# Antibody variants against a helix-and-strand surface of alkylmercury lyase

The binder covers a patch near the N-terminus of Streptomyces alkylmercury lyase, where a helix lies beside beta strands and their connecting loops. Alanine, valine, leucine and proline give the patch a nonpolar center, while charged side chains and exposed backbone offer polar partners around it.

The target sequence is: MELVVLAVPDCPNAPAMLQRLEQVLPGSAASVDVRVISSEEEAARYGMHGSPTLLVNGADPFAPPRAAVSVSCRIYRDAGGRAAGAPSVQQLAAALQQARPTGG

The binder is an antibody Fv, starting from: VH: QVQLVQSGAEVKKPGASVKVSCKAFGYNFLEKIIHWVRQAPGQGLEWVGWIRPWLPATKYAQKFQGRVTMTRDTSISTAYMELSRLRSDDTAVYYCARLNRRRGRGYLDVWGQGTMVTVSS VL: DIQMTQSPSSVSASVGDRVTIACRASQDISNYLNWYQQRPGKAPQLLIYAASSLQSGVPSRFSGSGSGTDFTLTINSLQPEDFATYYCQQSYSNPSTFGGGTKLEIK

Computed backbone of the complex, before any changes:
């Protein structure tokens, strides 16, 4: 399983995403790579849908069906609809579990 | 082209501190974790810890917890390792090494030349 | 912490020989196992990552195998430049740990 966090250089919400991912991950087996996105062109090339974006095996598990490429701050919503700058630990755990291979 | 260049050898007395630098060339310093690994004379490799330069995070071997601090200066693409309350058994060559990943598997693909730190009374 | 045990601690062999170096992990680490070569007075250099993948520029006489807890590095047709110490490293969990090393002496 390959995990990449895409974010702009000064993203205030990327620290929370990285910290929460570390809480969910059982060690270095699924440790997270980082890519710093500095332009709209890079955002398009790597599929950033606002900062920060998590890619799991190259796909954004939190993207809505018509997610646009953007370098802007991204808003995540919890089960109660409350806005946040990154997914909750529970949301990240669920996304990673969904991406695991069948039988694995 | 990718290169890590470390600061020069140091001689210290017990109880002092040392700060080793590791300057990165040829890649985006923010994107790769830097590991610190030491090697006492005639001995094997011992992991000290790592620093993620971006949004910084560190992890230290328990043996060094409370004595080691890893920092960086992103404006000059340089990582630092500071070891305090030095003892004679801290005498070692200290290496920085870049963590690379392929398909989620990490490895240390580029190493600095090493910095000899000698602790003697 | 995951302990890595290398054997033998040293080996003496002739040019042209086949040498096998073993590395054992104290728990299952899948294929998160790397091999490094260190020549005297030099920094370590990556040989093999992910148990069996050769780093660019490494001669094909080097190979790695294993998964789980038991791993081997094999050097076929030993050359004079292979005189070095070899280290395995697990990259499965923190703290990342190295084997004790295997010193290869060439006659």
């Amino acid at each position: 399983m390959e995990l990449v966090v895409l974010a702009v250089p000064d993203c205030p919400n990327a620290p929370a995403m990285l910290q929460r991912l570390e809480q969910v991950l059982p060690g270095s087996a699924a440790s997270v790579d980082v890519r710093v996105i500095s332009s709209e062109e890079e955002a398009a090339r790597y599929g950033m849908h606002g900062s920060p974006t998590l890619l799991v095996n190259g796909a954004d598990p939190f993207a809505p069906p018509r997610a646009a490429v953007s370098v802007s701050c991204r808003i995540y919503r919890d089960a109660g609809g409350r806005a946040a700058g990154a997914p909750s630990v529970q949301q990240l755990a669920a996304a990673l579990q969904q991406a695991r291979p069948t039988g694995g | 082209q990718v290169q890590l260049v470390q600061s020069g050898a140091e001689v210290k007395k017990p109880g002092a501190s040392v700060k080793v630098s590791c300057k990165a060339f040829g890649y985006n310093f923010l994107e790769k974790i830097i590991h610190w690994v030491r090697q006492a004379p005639g001995q094997g490799l011992e992991w000290v810890g790592w620093i993620r330069p971006w949004l910084p995070a560190t992890k230290y071997a328990q043996k060094f917890q409370g004595r080691v601090t890893m920092t960086r200066d992103t404006s000059i693409s340089t990582a630092y390792m500071e070891l305090s309350r030095l003892r004679s058994d801290d005498t070692a060559v200290y290496y920085c090494a870049r963590l690379n990943r392929r398909r989620g598997r990490g490895y240390l693909d580029v190493w600095g030349q090493g910095t000899m730190v000698t602790v003697s009374s | 912490d995951i302990q890595m045990t290398q054997s033998p601690s040293s080996v003496s062999a002739s040019v042209g020989d086949r040498v096998t170096i073993a590395c054992r992990a104290s728990q299952d680490i899948s294929n998160y196992l790397n091999w490094y070569q260190q020549r005297p007075g030099k920094a370590p250099q990556l040989l093999i990552y992910a148990a069996s993948s050769l780093q660019s520029g490494v001669p094909s006489r080097f190979s790695g195998s294993g998964s789980g807890t038991d791993f081997t590095l094999t050097i076929n047709s030993l050359q004079p430049e292979d005189f070095a110490t070899y280290y395995c490293q697990q990259s499965y969990s923190n703290p990342s740990t190295f084997g004790g090393g295997t010193k290869l002496e060439i006659k």

All structures and outcomes here are computed predictions, and none comes from an experiment. Residues are numbered sequentially along each chain rather than by an antibody scheme, and binder residues are marked heavy or light.

At the start, heavy Trp54 and Leu55 in CDR-H2 rest on the nonpolar center, and heavy Arg52 pairs with target Glu22. Heavy Leu30 and Glu31 in CDR-H1 lie along the strand carrying target Val36, heavy Arg101 in CDR-H3 reaches target Asp33, and the light chain meets target Ser28 and Ala29. Each mutant is compared with the parent, the best design so far, and its swaps are carried forward only if it ranks better.

## 1. Light Tyr32→Ala

Alanine at light 32 ranks worse than the parent. The tyrosine, in CDR-L1, lies against target Ala29 and hydrogen bonds to its backbone, whereas the mutant cannot be placed reliably on the target. A methyl group has neither the ring's reach nor its hydroxyl, which probably accounts for the loss.

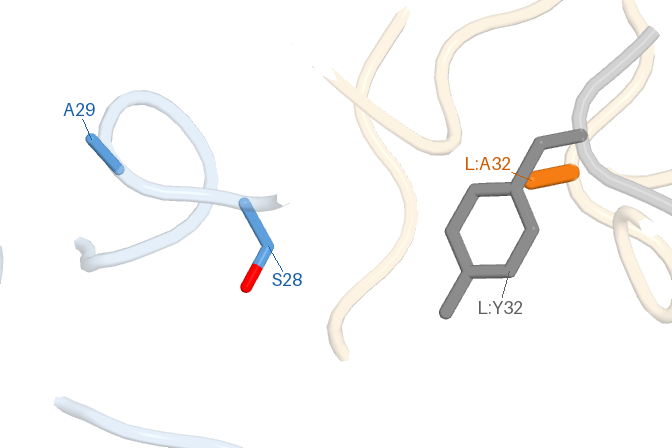
Light Tyr32→Ala beside target Ser28 and Ala29, with the old side chain gray, the new one orange and target residues blue. Throughout, dashed lines are the polar contacts of just the one model drawn; some don't hold up in repeat predictions, and the text doesn't count them.

## 2. Heavy Asn28→Trp

Tryptophan at heavy 28 brings a predicted loss. The asparagine sits in CDR-H1 at the edge of the interface, just grazing target Val36. The bulky indole may not fit there, though the mutant's pose is too uncertain to show a clash.

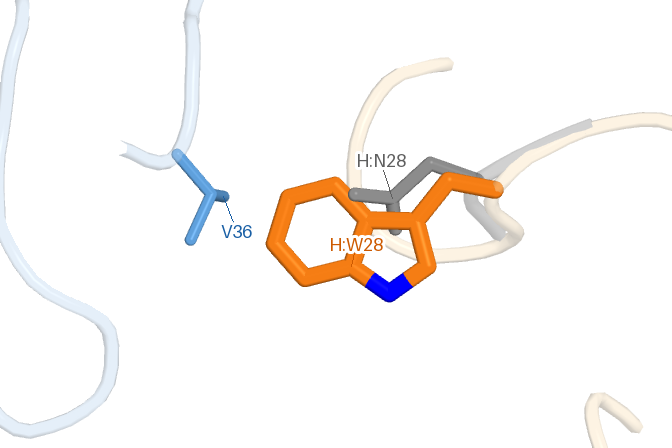
Heavy Asn28→Trp near target Val36, with the mutant laid onto the parent's pose.

## 3. Heavy Glu31→Asp/Arg101→Lys

With aspartate at heavy 31 and lysine at heavy 101, the design ranks worse. In the parent, the glutamate lies against target Arg35 and hydrogen bonds to the Val36 backbone, while the arginine bonds to target Ser31 and forms a salt bridge with Asp33. The mutant has no dependable binding mode. Both charges are preserved, so length or geometry seems to matter, but neither swap can be singled out here.

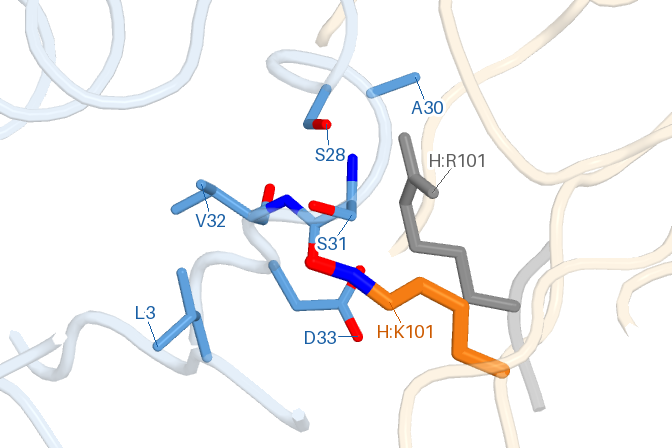
Heavy Arg101→Lys near target Ser31, Val32 and Asp33.

## 4. Heavy Leu55→Asp/Arg103→Pro

Pairing aspartate at heavy 55 with proline at heavy 103 gives a predicted loss. The leucine covers target Ala14 and Pro15, and the arginine only brushes target Glu2. After the swaps, the placement of the Fv is uncertain. A carboxylate is costly to bury against a nonpolar helix, and proline could distort CDR-H3, so either may be responsible.

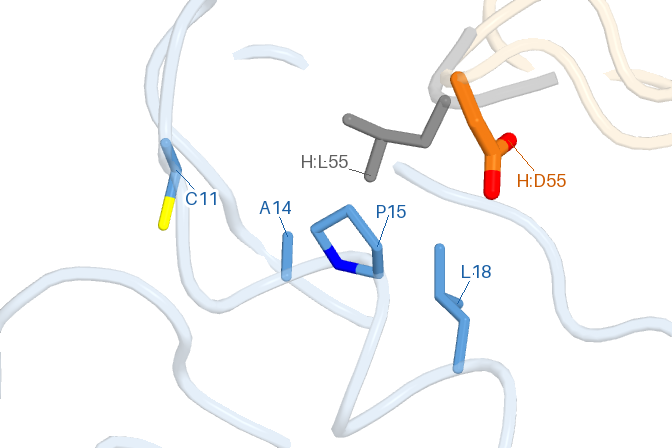
Heavy Leu55→Asp beside target Ala14, Pro15 and Leu18.

## 5. Heavy Arg101→Ser/light Tyr92→Asp

This mutant, with serine at heavy 101 and aspartate at light 92, ranks worse. The parent's arginine engages target Ser31 and Asp33, and its CDR-L3 tyrosine rests on target Ala29 while bonding through its backbone to Ser28 and Ala29. No clear pose emerges for the mutant. Serine cannot form the salt bridge and aspartate lacks the ring, so both swaps plausibly contribute.

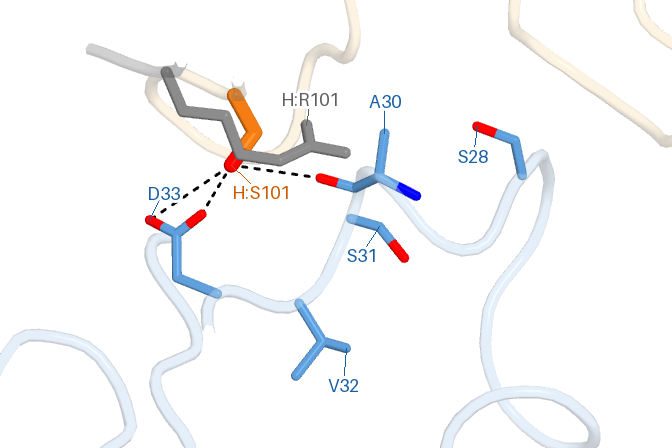
Heavy Arg101→Ser facing target Ser31 and Asp33.

## 6. Heavy Gly104→Lys

A predicted loss follows from placing lysine at heavy 104. The CDR-H3 glycine makes only glancing contact with target Glu2 and Ala29. Lysine could in principle pair with that glutamate, but the mutant yields no trustworthy complex. The loop may need glycine's small size or backbone freedom.

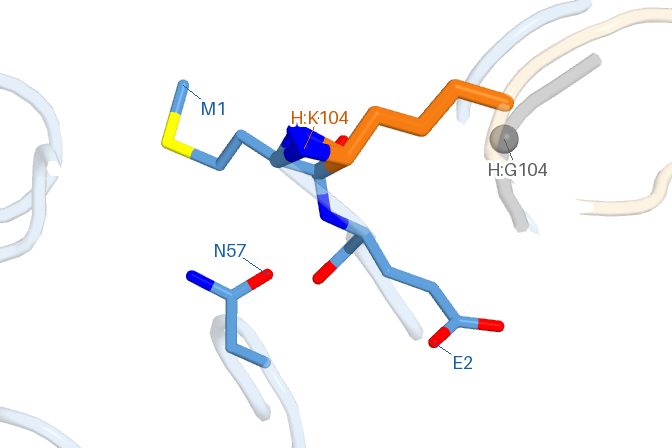
Heavy Gly104→Lys near target Met1, Glu2 and Asn57.

## 7. Heavy Trp54→Phe

Phenylalanine at heavy 54 ranks better, and this mutant becomes the parent. Tryptophan contacts target Ala7, Ala14, Leu18, Val34 and Val36 and hydrogen bonds to the Pro9 backbone. Phenylalanine gives up that bond and the Leu18 contact but keeps the rest. The contacts alone do not explain the gain, though the smaller ring may sit more comfortably between helix and strands.

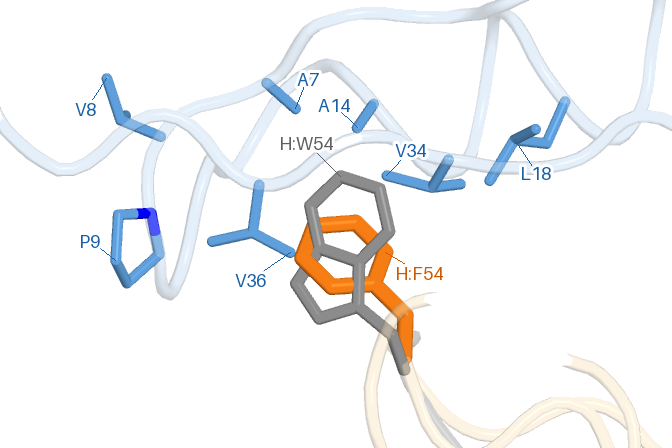
Heavy Trp54→Phe among target Ala7, Pro9, Ala14, Leu18, Val34 and Val36.

## 8. Heavy Phe54→Asn

Changing the same position to asparagine ranks worse. The ring's packing against target Ala7, Ala14, Val34 and Val36 gives way to faint contact with Leu18 and Val34. Heavy Asn28 now reaches target Val36, but heavy Arg52 loses its salt bridge to target Glu22. A small polar amide appears to fill this nonpolar hollow poorly.

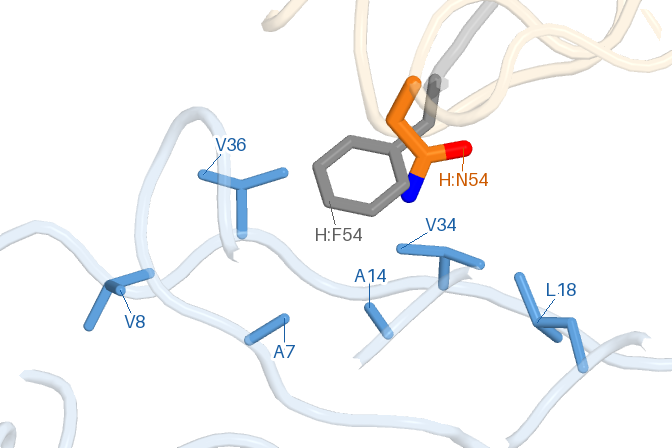
Heavy Phe54→Asn among target Ala7, Ala14, Leu18, Val34 and Val36.

## 9. Heavy His35→Asn/light Ser91→Asp

Asparagine at heavy 35 with aspartate at light 91 produces a predicted gain, and both join heavy Phe54 in the parent. The CDR-L3 serine only skims target Ala29, whereas the aspartate hydrogen bonds to target Ser28 through both side chain and backbone. Heavy 35 has no lasting target contact before or after. The new bonds are the visible explanation, but an indirect effect of the heavy swap on loop support cannot be excluded.

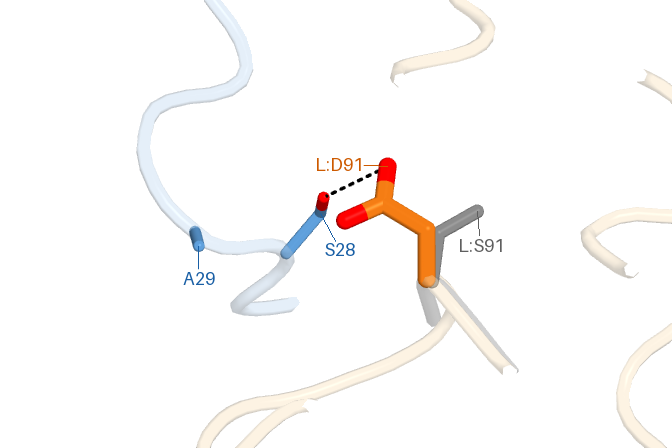
Light Ser91→Asp beside target Ser28 and Ala29.

## 10. Heavy Arg101→Lys

Lysine alone at heavy 101 leaves the ranking essentially unchanged, so the parent keeps arginine. Here the arginine lies against target Ser31 and Asp33 and bonds to the Ala30 backbone. Lysine contacts the same residues and bonds to the Ser31 backbone instead. Either long, positive side chain seems to serve, which casts suspicion on heavy Glu31→Asp in mutant 3, although that mutant had a different parent.

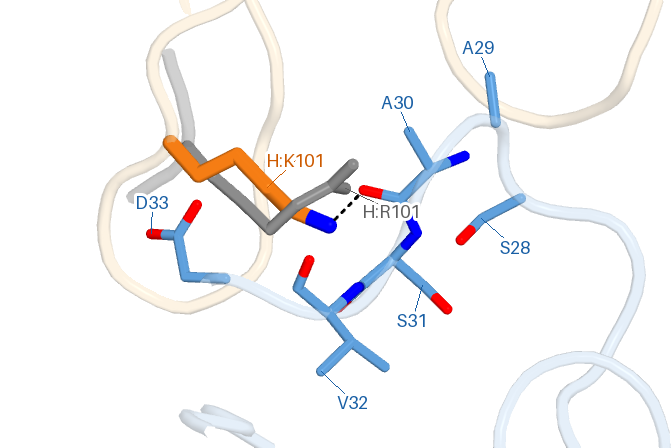
Heavy Arg101→Lys along target Ala30, Ser31 and Asp33.

## 11. Heavy Leu55→Trp/Leu99→Tyr

Tryptophan at heavy 55 together with tyrosine at heavy 99 ranks worse. The tryptophan keeps the leucine's contacts with target Pro15 and Leu18 and adds Ala14. In CDR-H3, the tyrosine loses a light touch on target Ala29 and Ala30, while the backbone of heavy Arg103 gains a bond to target Glu2. Added contact thus does not ensure a gain, and either bulky ring might strain its surroundings.

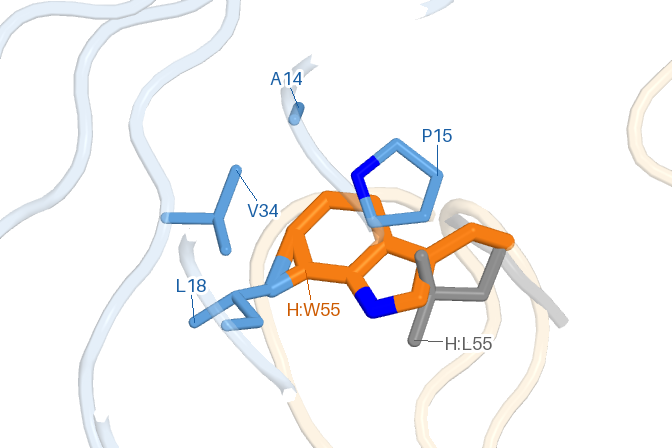
Heavy Leu55→Trp against target Ala14, Pro15 and Leu18.

## 12. Heavy Glu31→Tyr/Arg52→Val

The predicted loss is large when heavy 31 becomes tyrosine and heavy 52 becomes valine. The parent's glutamate runs along target Val34, Arg35 and Val36, bonding to the Val36 backbone. Its arginine lies on target Leu18, pairs with Glu22 and bonds to the Val32 backbone. The mutant has no reliable pose. Removing charged anchors from both CDR-H1 and CDR-H2 is a likely cause, though their shares cannot be separated.

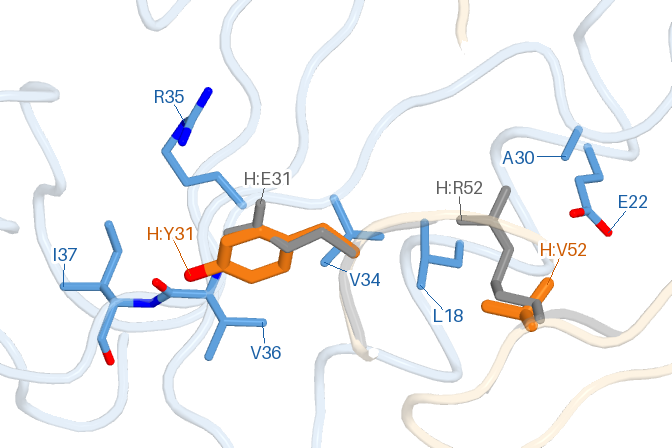
Heavy Glu31→Tyr/Arg52→Val laid onto the parent's pose, near target Leu18, Glu22, Val34, Arg35 and Val36.

## 13. Heavy Glu31→Gly/Phe54→Leu

Glycine at heavy 31 with leucine at heavy 54 ranks far worse. Glycine removes the side chain that follows target Val34 through Val36. Leucine stays nonpolar but lacks the flat ring that sits among target Ala7, Ala14, Val34 and Val36. With the complex uncertain and the swaps made together, this mutant does not show whether leucine alone would be tolerated.

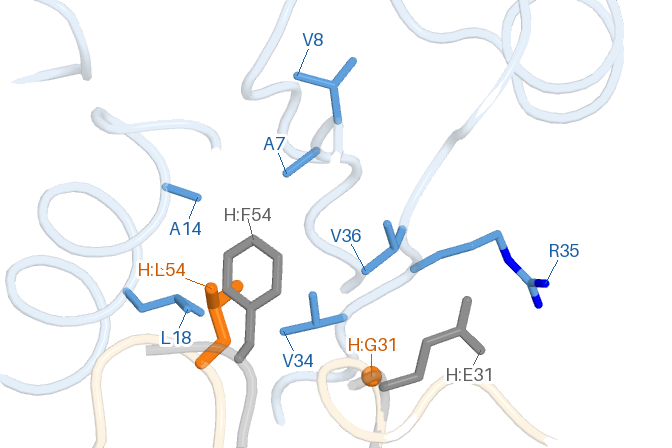
Heavy Glu31→Gly/Phe54→Leu near target Ala7, Ala14, Val34, Arg35 and Val36.

## 14. Heavy Arg52→Lys

Lysine at heavy 52 causes a large predicted loss. It retains the salt bridge with target Glu22 but loses the arginine's packing against Leu18 and its bond to the Val32 backbone. Charge alone appears insufficient. The broad guanidinium group can donate hydrogen bonds in several directions, which probably helps arginine link the target's helix and loop.

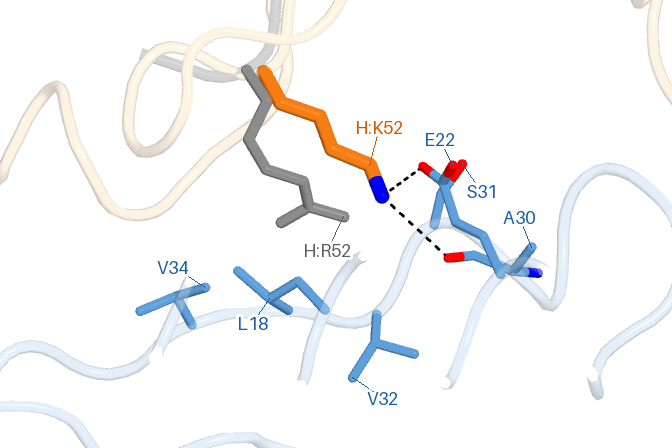
Heavy Arg52→Lys among target Leu18, Glu22 and Val32.

## 15. Heavy Lys32→Tyr

With tyrosine at heavy 32, the mutant ranks far worse. The CDR-H1 lysine forms a salt bridge with target Asp33, while the neutral tyrosine finds no stable partner on the target. Light Asp91 also loses its backbone bond to target Ser28, suggesting that the charge pair helps seat the whole Fv.

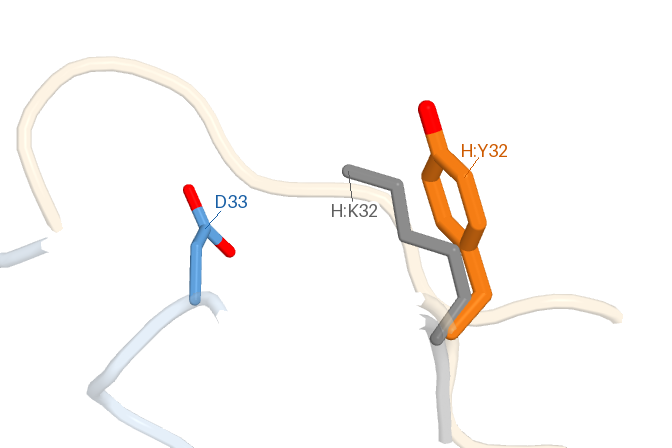
Heavy Lys32→Tyr beside target Asp33.

## 16. Heavy Ile33→Val

Trimming heavy 33 to valine gives a predicted loss. The CDR-H1 isoleucine rests on target Ala30, a contact that valine, one carbon smaller, does not hold. Heavy Arg52 also loses its bond to target Val32, heavy Leu55 leaves target Leu18, and light Asp91 loses its backbone bond to target Ser28. Heavy Arg103 gains a backbone bond to target Glu2. Such scattered changes suggest that the isoleucine helps position its neighbors.

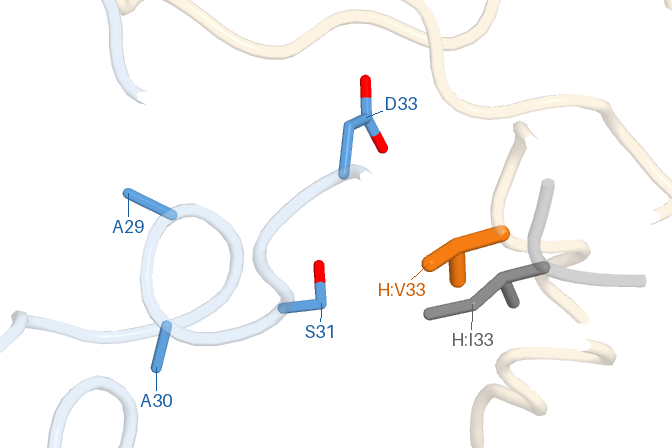
Heavy Ile33→Val near target Ala29, Ala30, Ser31 and Asp33.

## 17. Heavy Glu31→Asp

Aspartate alone at heavy 31 ranks far worse. The glutamate lies along target Val34 through Val36 and bonds to the Val36 backbone, but the shortened mutant settles into no convincing pose. Because the charge is unchanged, reach is the likely requirement. That reading also fits the losses in mutants 3, 12 and 13, all of which replace this glutamate.

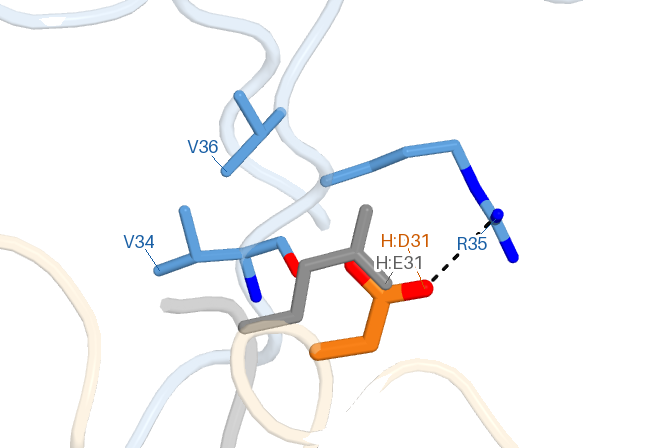
Heavy Glu31→Asp along target Val34, Arg35 and Val36.

## 18. Heavy Leu55→Thr

Threonine at heavy 55 yields a predicted gain and is carried forward. Leucine contacts target Pro15 and Leu18, while threonine keeps only Pro15, so the contacts do not explain the improvement. A compact, partly polar side chain may suit this end of the helix, offering a methyl group to the proline and a hydroxyl to water.

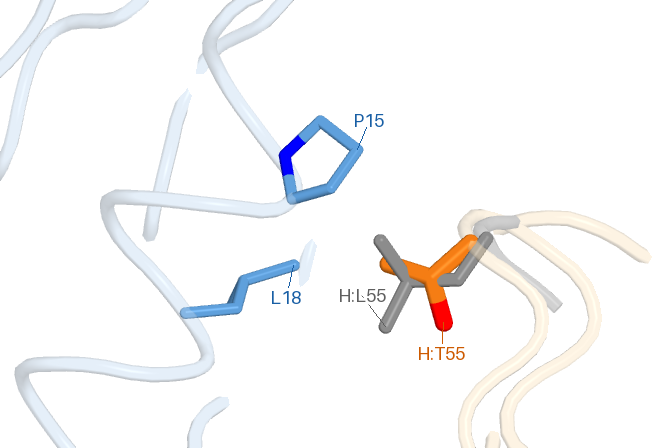
Heavy Leu55→Thr beside target Pro15 and Leu18.

## The best design and what the target favors

Mutant 18 is the best design overall and ranks far better than the start. It carries heavy His35→Asn/Trp54→Phe/Leu55→Thr and light Ser91→Asp.

Its sequence is: VH: QVQLVQSGAEVKKPGASVKVSCKAFGYNFLEKIINWVRQAPGQGLEWVGWIRPFTPATKYAQKFQGRVTMTRDTSISTAYMELSRLRSDDTAVYYCARLNRRRGRGYLDVWGQGTMVTVSS VL: DIQMTQSPSSVSASVGDRVTIACRASQDISNYLNWYQQRPGKAPQLLIYAASSLQSGVPSRFSGSGSGTDFTLTINSLQPEDFATYYCQQDYSNPSTFGGGTKLEIK

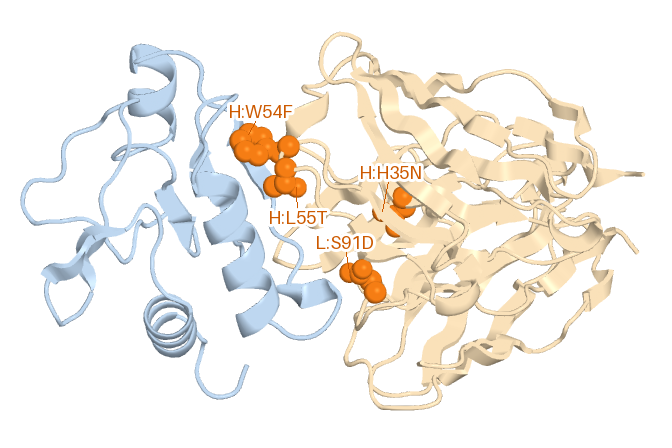
The final complex, with the target pale blue, the binder pale orange and side chains that differ from the start as orange spheres.

The final interface is predicted with confidence and is carried by the heavy chain. Along the target strand, the predictions favor a full-length glutamate at heavy 31 for the Val36 backbone and lysine at heavy 32 for Asp33, with heavy Leu30 also resting on Val36. At heavy 54 they favor phenylalanine over tryptophan or asparagine, nestled among target Ala7, Pro9, Ala14, Val34 and Val36. Beside it, a compact threonine at heavy 55 suits target Pro15.

Arginine is preferred at heavy 52, apparently for its contacts with target Leu18 and the Val32 backbone, since the Glu22 salt bridge is absent from the final contacts. Heavy 101 accepts arginine or lysine against target Ser31 and Asp33, and heavy Arg103 reaches target Glu2 through its backbone. The predictions also support keeping heavy Ile33, heavy Gly104, light Tyr32 and the pair of heavy Asn35 and light Asp91, although none is among the main final contacts.

The predictions disfavor shortening heavy 31 or 33, substituting lysine at heavy 52, giving up the charge pair at heavy 32, placing a small polar group at heavy 54, and adding bulk at heavy 28 or 104. On this surface they favor side chains of the right reach and shape over those that merely preserve a charge or add contact.